# Nanobody mutations against the PUA domain of an archaeal pseudouridine synthase

The target is the PUA domain of probable tRNA pseudouridine synthase B from Thermoplasma volcanium: YPKIVAKKSAVENIAHGSDLYVGGVKLIDGNFQKGDRVCVLSEDNELLGTGIARCDSSNLFMKVVDFDHIFVEAKHG

The starting binder is a 119-residue nanobody (VHH): QVQLQESGGGLVQPGGSLRLSCAASGFTFSDYVMSWVRQAPGEGREWVSTILWDGTSTYYADSVKGRFTIARDNVKNTLYLLMDSLKSDDTAVYYCARHDDNDPEYAYWGQGTQVTVSS

The site takes in target K7 and the helical residues S9, A10 and N13, the stretch from S18 to I28, and a loop from S57 to M62. Numbering runs sequentially along each chain, with no antibody scheme. All structures and binding effects here are model predictions, so don't read them as experimental results. Each candidate is built on the baseline, meaning the best design so far.

## CDR3 and the target's Y21 to G24 stretch

The binder bearing D101H is predicted to underperform the baseline. This CDR3 mutation swaps a carboxylate for a larger, mostly neutral ring. Neither version can be placed reliably on the target, so there are no contacts to explain the difference. D101 stays.

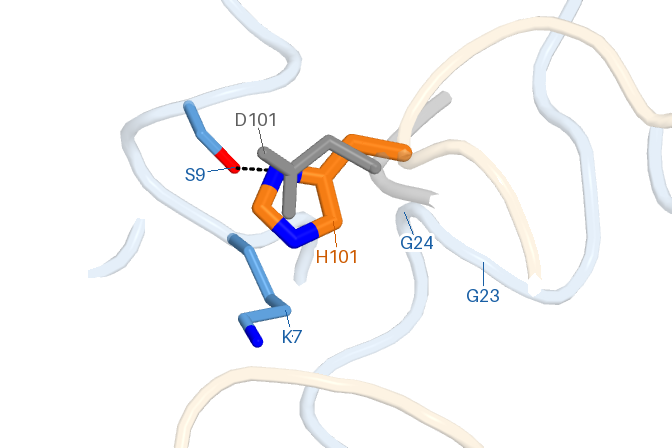
Binder D101H, with the old side chain in gray, the new one in orange, and target K7, S9, G23 and G24 in blue. The close-ups each come from a single predicted structure, whose polar contacts are dashed; the text follows the consensus of the predictions, so the two can differ.

Two residues along, D103G increases the binder's predicted affinity. The complex now has a credible pose, with the glycine just grazing target Y21. So little contact suggests that the benefit comes from shedding an awkward charged side chain or letting CDR3 bend more freely. G103 enters the baseline.

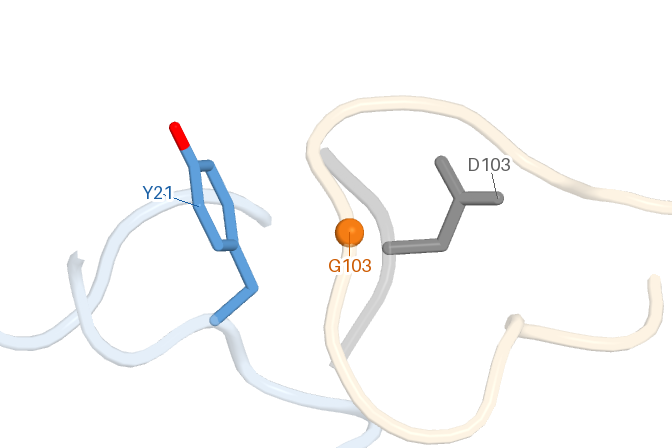
Binder D103G beside target Y21.

The computed call for H99V with P104E is a large loss. In the baseline, binder H99 rests against target V22 and G23, and binder P104 against target Y21. The candidate has no dependable pose. Trading a rigid proline on an aromatic ring for a flexible acid could be costly, but either mutation may be responsible.

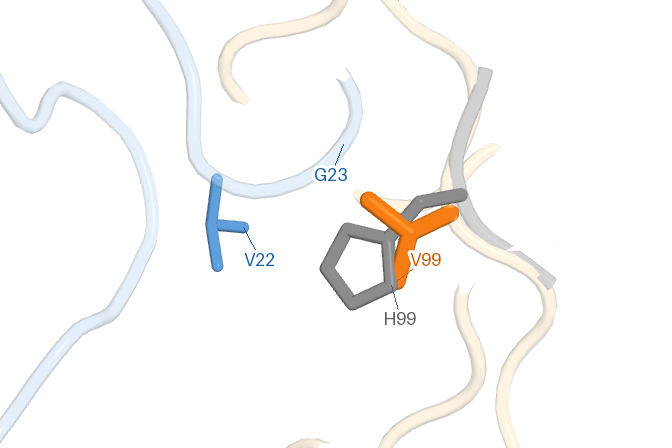
Binder H99V with target V22 and G23.

## CDR2 and the base of CDR3

The form with W53D and H99N performs better than the baseline in the model. In CDR2, W53 lies against target K26 and hydrogen bonds to its backbone, whereas D53 makes a salt bridge with target K7, which binder D101 gives up. The smaller N99 only brushes target V22 and G23, and the backbone of binder Y60 gains a hydrogen bond to target N59. Both mutations carry forward, though this comparison can't divide the credit.

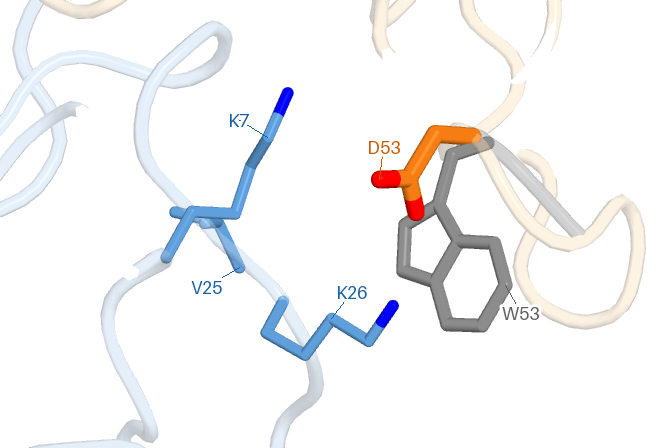
Binder W53D with target K7, V25 and K26.

Compared with that baseline, the binder carrying L52Y and D53R shows a large loss of predicted affinity. L52 skims target V22 and V25 to L27, and D53 pairs with target K7, but with both replaced the binder finds no reliable placement. Added bulk and a positive charge facing lysine are both plausible causes.

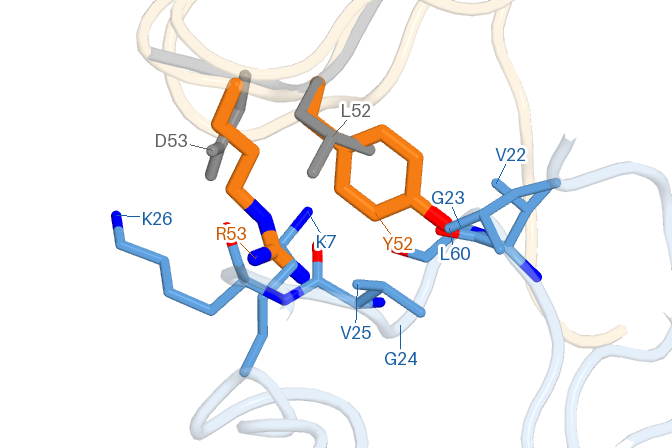
Binder L52Y and D53R laid onto the earlier design's pose, with target K7, V22 to K26 and L60.

The binder bearing N99H alone is expected to underperform the baseline. Histidine restores the closer packing on target V22 and G23, yet the hydrogen bond from binder Y60 to target N59 disappears. My reading is that the ring changes how the whole nanobody sits, so more local contact needn't mean a better interface.

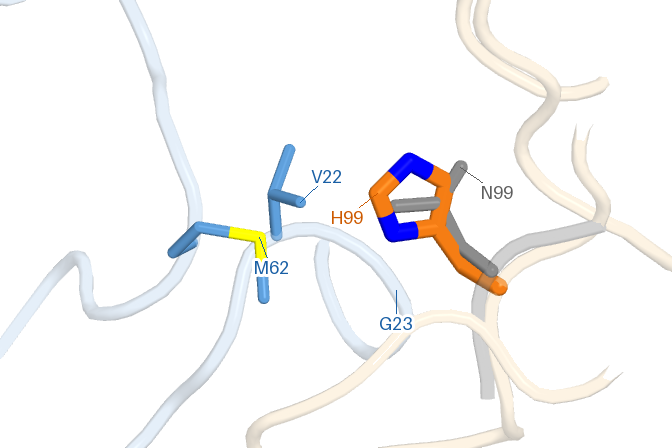
Binder N99H with target V22, G23 and M62.

## CDR3 against target M62

Combining N99H with Y106F decreases modelled affinity. H99 presses on target V22, while F106 loses the tyrosine's contact with target M62. Binder Y59 and Y60 also let go of target N59. Since N99H is unfavorable alone, we can't say that the missing hydroxyl costs anything.

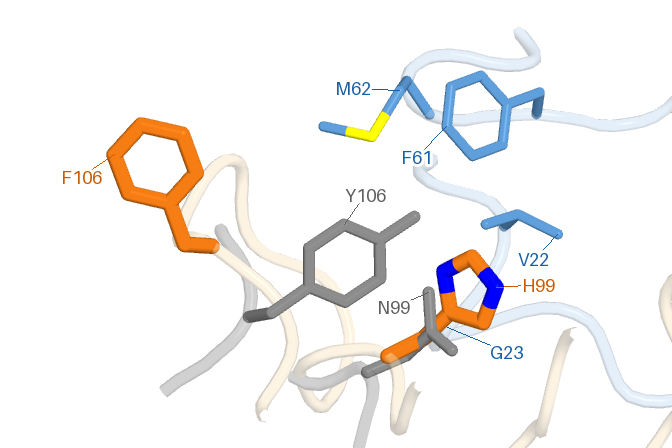
Binder N99H and Y106F with target V22, G23, F61 and M62.

For G103Q with Y106E, the predicted call is a loss. Neither new side chain holds a steady contact, so the light touch on target Y21 and the packing on target M62 are gone. Binder W47 and T50 pick up target L60, but binder D101 loses its backbone hydrogen bond with target G24 and binder N102 leaves target A10. Glutamine may disturb the loop, and glutamate is probably a poor substitute for a ring beside methionine.

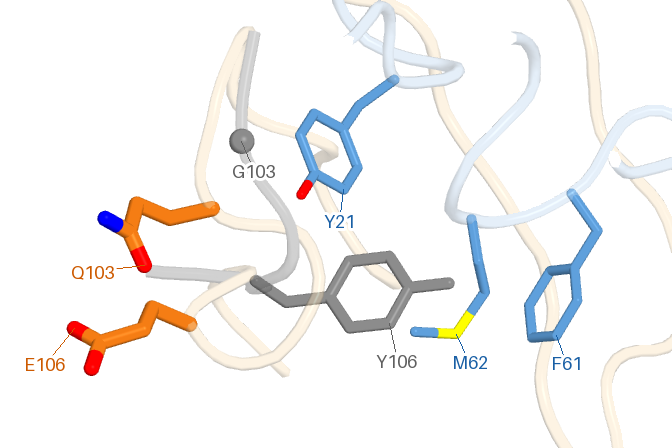
Binder Y106E and G103Q with target Y21, F61 and M62.

## CDR2 and CDR3 around target K7, N13 and K26

The D53R form is computed to perform far worse than the baseline. The salt bridge to target K7 goes, and no trustworthy pose remains. Arginine near target K7 and K26 probably suffers charge repulsion, and its length may add crowding. This mutation could account for the earlier L52Y and D53R result by itself.

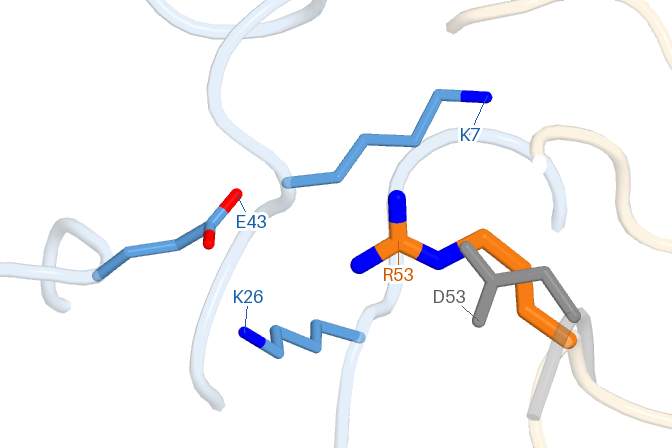
Binder D53R with target K7, K26 and E43.

Relative to the baseline, the binder carrying L52T and N99M shows a steep drop in predicted affinity. Light contacts become firmer ones, T52 on target K26 and M99 on target V22. However, binder V33 comes off target V22, and binder Y59 leaves target S58 and N59 as binder W47 engages that loop. This looks like a less favorable seating, which either mutation could cause.

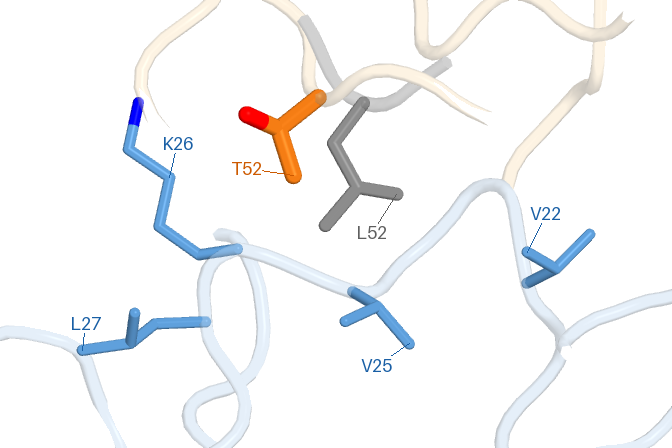
Binder L52T with target V22, V25, K26 and L27.

The binder bearing N102G and E105D falls far short of the baseline in the prediction. Binder N102 nestles among target A10, N13, L20, Y21 and G24, hydrogen bonding to the backbone of target D19 and Y21. Glycine keeps only faint contact with target N13 and Y21, while either acid at 105 just reaches target M62. The lost amide is the likelier cause, although it isn't tested alone.

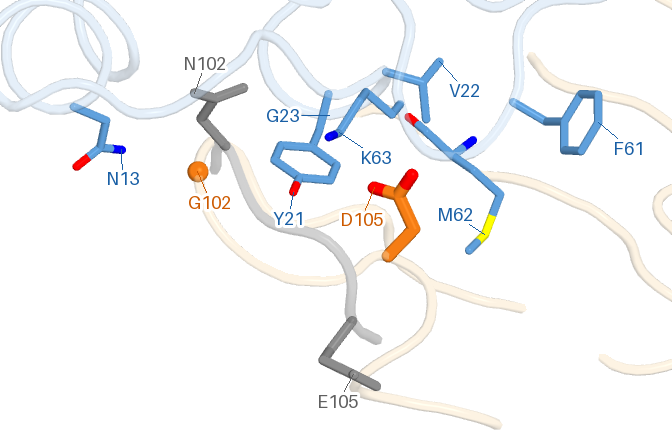
Binder N102G and E105D with target N13, Y21 to G23 and F61 to K63.

Together, D53T and D100S greatly increase predicted affinity. T53 gives up the salt bridge to target K7 and merely grazes target K26, and S100 touches target G23 and G24 as lightly as the aspartate does. Next door, binder D101 regains the salt bridge with target K7 and adds a hydrogen bond to target S9. Removing nearby acids may leave the lysine free for a better-placed partner. Both mutations join the baseline, even though binder V33 loses its packing on target V22, as does binder Y106 on target M62.

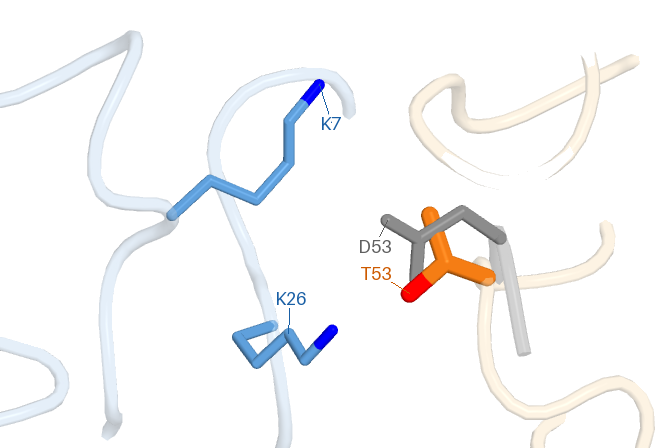
Binder D53T with target K7 and K26.

The model's call for L52Y with G103V is a heavy loss. Baseline L52 lightly contacts target V22, V25 and K26, and G103 skims target Y21, whereas the candidate can't be placed with confidence. Both mutations add bulk, so light contact may not mean there is room to spare.

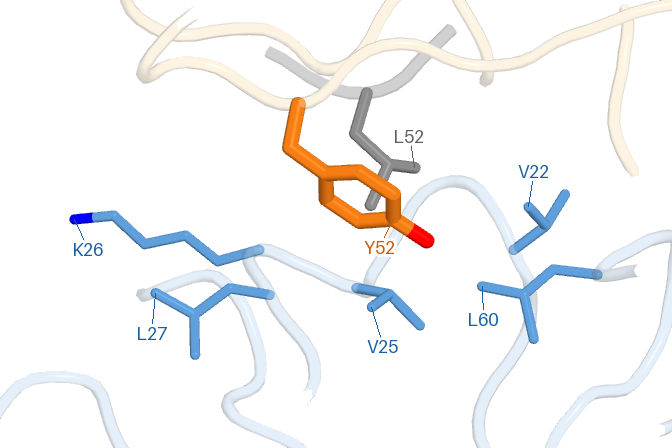
Binder L52Y with target V22, V25 to L27 and L60.

The form with T56R and S100D is predicted to perform about on a par with the baseline, which stays unchanged. Position 56 in CDR2 makes no lasting contact either way, and position 100 still brushes target G23 and G24. Tolerance of the restored aspartate suggests that D53T supplies most of the earlier gain, unless T56R masks a cost here.

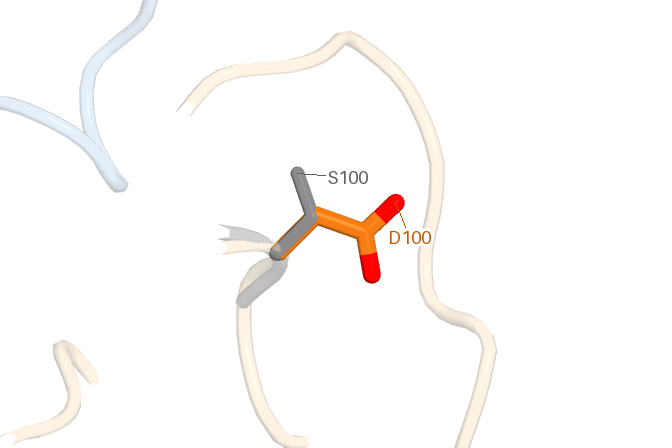
Binder S100D, with no target residue close enough to be drawn.

Against the baseline, the binder carrying D101L and G103I shows a large loss of computed affinity. Leucine still packs against target S9 but loses the hydrogen bond to it, the salt bridge to target K7 and the backbone pairing with target G24. I103 gains nothing on target Y21, and binder N102 loses contacts with target A10, N13 and D19. Removing the charge and crowding the loop could each unravel this polar network.

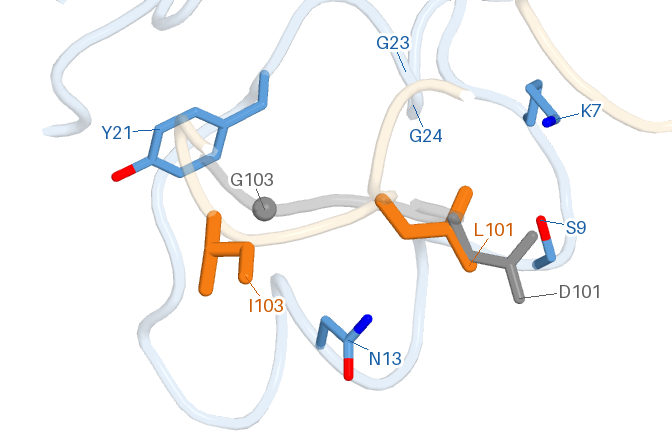
Binder D101L and G103I with target K7, S9, N13, Y21, G23 and G24.

## The target's S57 to M62 loop and the CDR1 side

The binder bearing Y59S performs much like the baseline in the model. This CDR2 tyrosine lies across target S58, N59 and L60. Serine keeps the latter two and hydrogen bonds to the target L60 backbone, while binder V33 and L52 gain packing. Those gains may offset the missing ring, and the baseline keeps Y59.

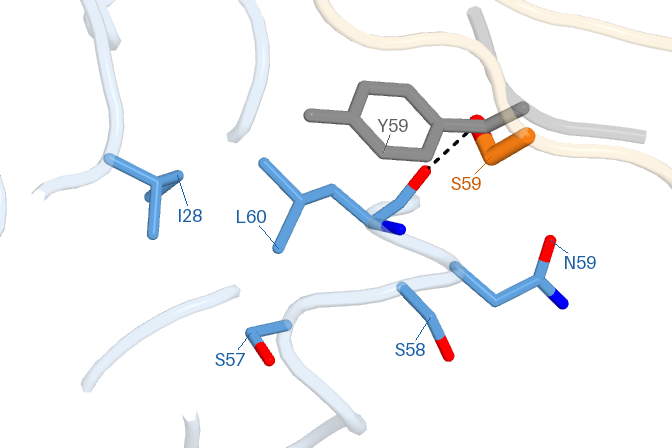
Binder Y59S with target I28 and S57 to L60.

Introducing D31Q and G103W lowers expected affinity. Position 31 in CDR1 hydrogen bonds to target K7 through its own backbone, which glutamine preserves. Tryptophan still hardly meets target Y21, while binder D101 loses packing on target S9 and binder N102 loses target A10 and D19. That points tentatively to W103 disturbing its neighbors.

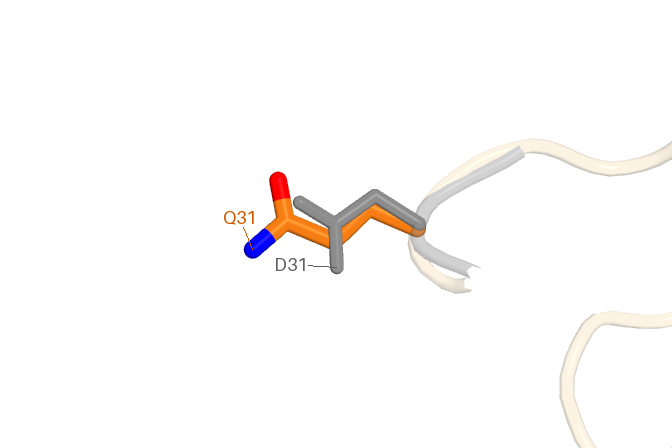
Binder D31Q, with no target residue near enough to show.

The predicted call for V33F with N99D is a large loss. Binder V33 and N99 both sit against target G23, and the candidate has no convincing pose. Phenylalanine may be too big for such a close approach, and aspartate may bury an unpaired charge, but their effects can't be separated.

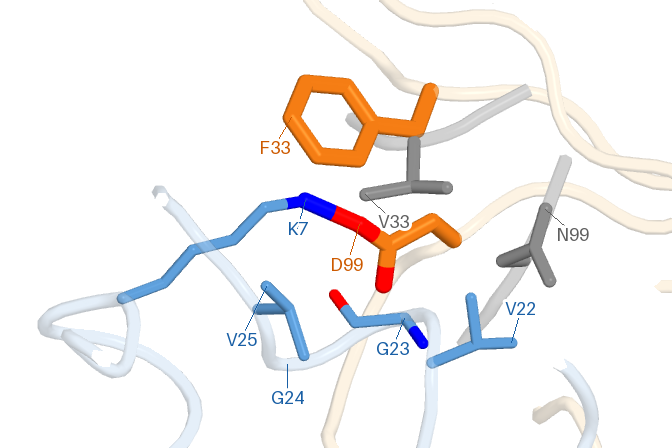
Binder V33F and N99D with target K7 and V22 to V25.

## The whole interface

The best design carries W53T, H99N, D100S and D103G, has a confidently modelled interface, and is predicted to bind far better than the start: QVQLQESGGGLVQPGGSLRLSCAASGFTFSDYVMSWVRQAPGEGREWVSTILTDGTSTYYADSVKGRFTIARDNVKNTLYLLMDSLKSDDTAVYYCARNSDNGPEYAYWGQGTQVTVSS

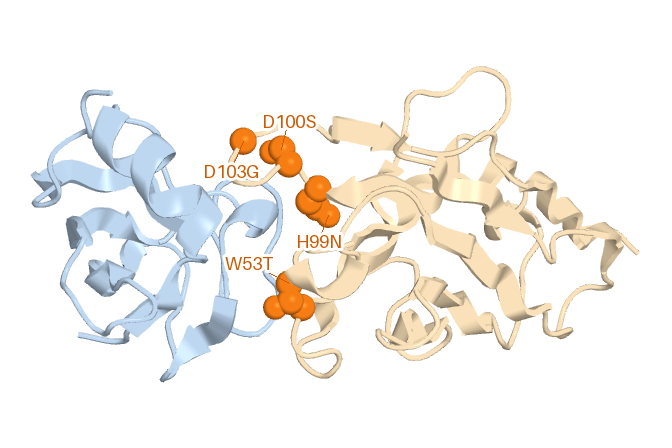
The final complex, with the target in pale blue, the binder in pale orange and the side chains that differ from the start as orange spheres.

The predictions favor a binder built around a polar CDR3 core. That means an aspartate at 101 to meet target K7, S9 and G24, an asparagine at 102 to hydrogen bond with target N13 and the backbone of target D19 and Y21, and a proline at 104 against target Y21. Glycine is preferred at 103, apparently for the room or flexibility it gives those neighbors.

Around that core, the model favors compact, neutral binder residues: V33 and N99 against target G23, and threonine at 53 beside the retained L52. The backbone of binder D31 also holds target K7, while binder W47, Y59 and the Y60 backbone engage target S58 to F61. Binder positions 56, 59 and 100 tolerate the alternatives tried.

The clearest things to avoid in the binder, by these predictions, are arginine at 53, histidine at 99 or 101, and aspartate at 103. Adding bulk at 33, 52 or 103 and replacing N102 or P104 also look unfavorable, though that evidence comes from paired mutations.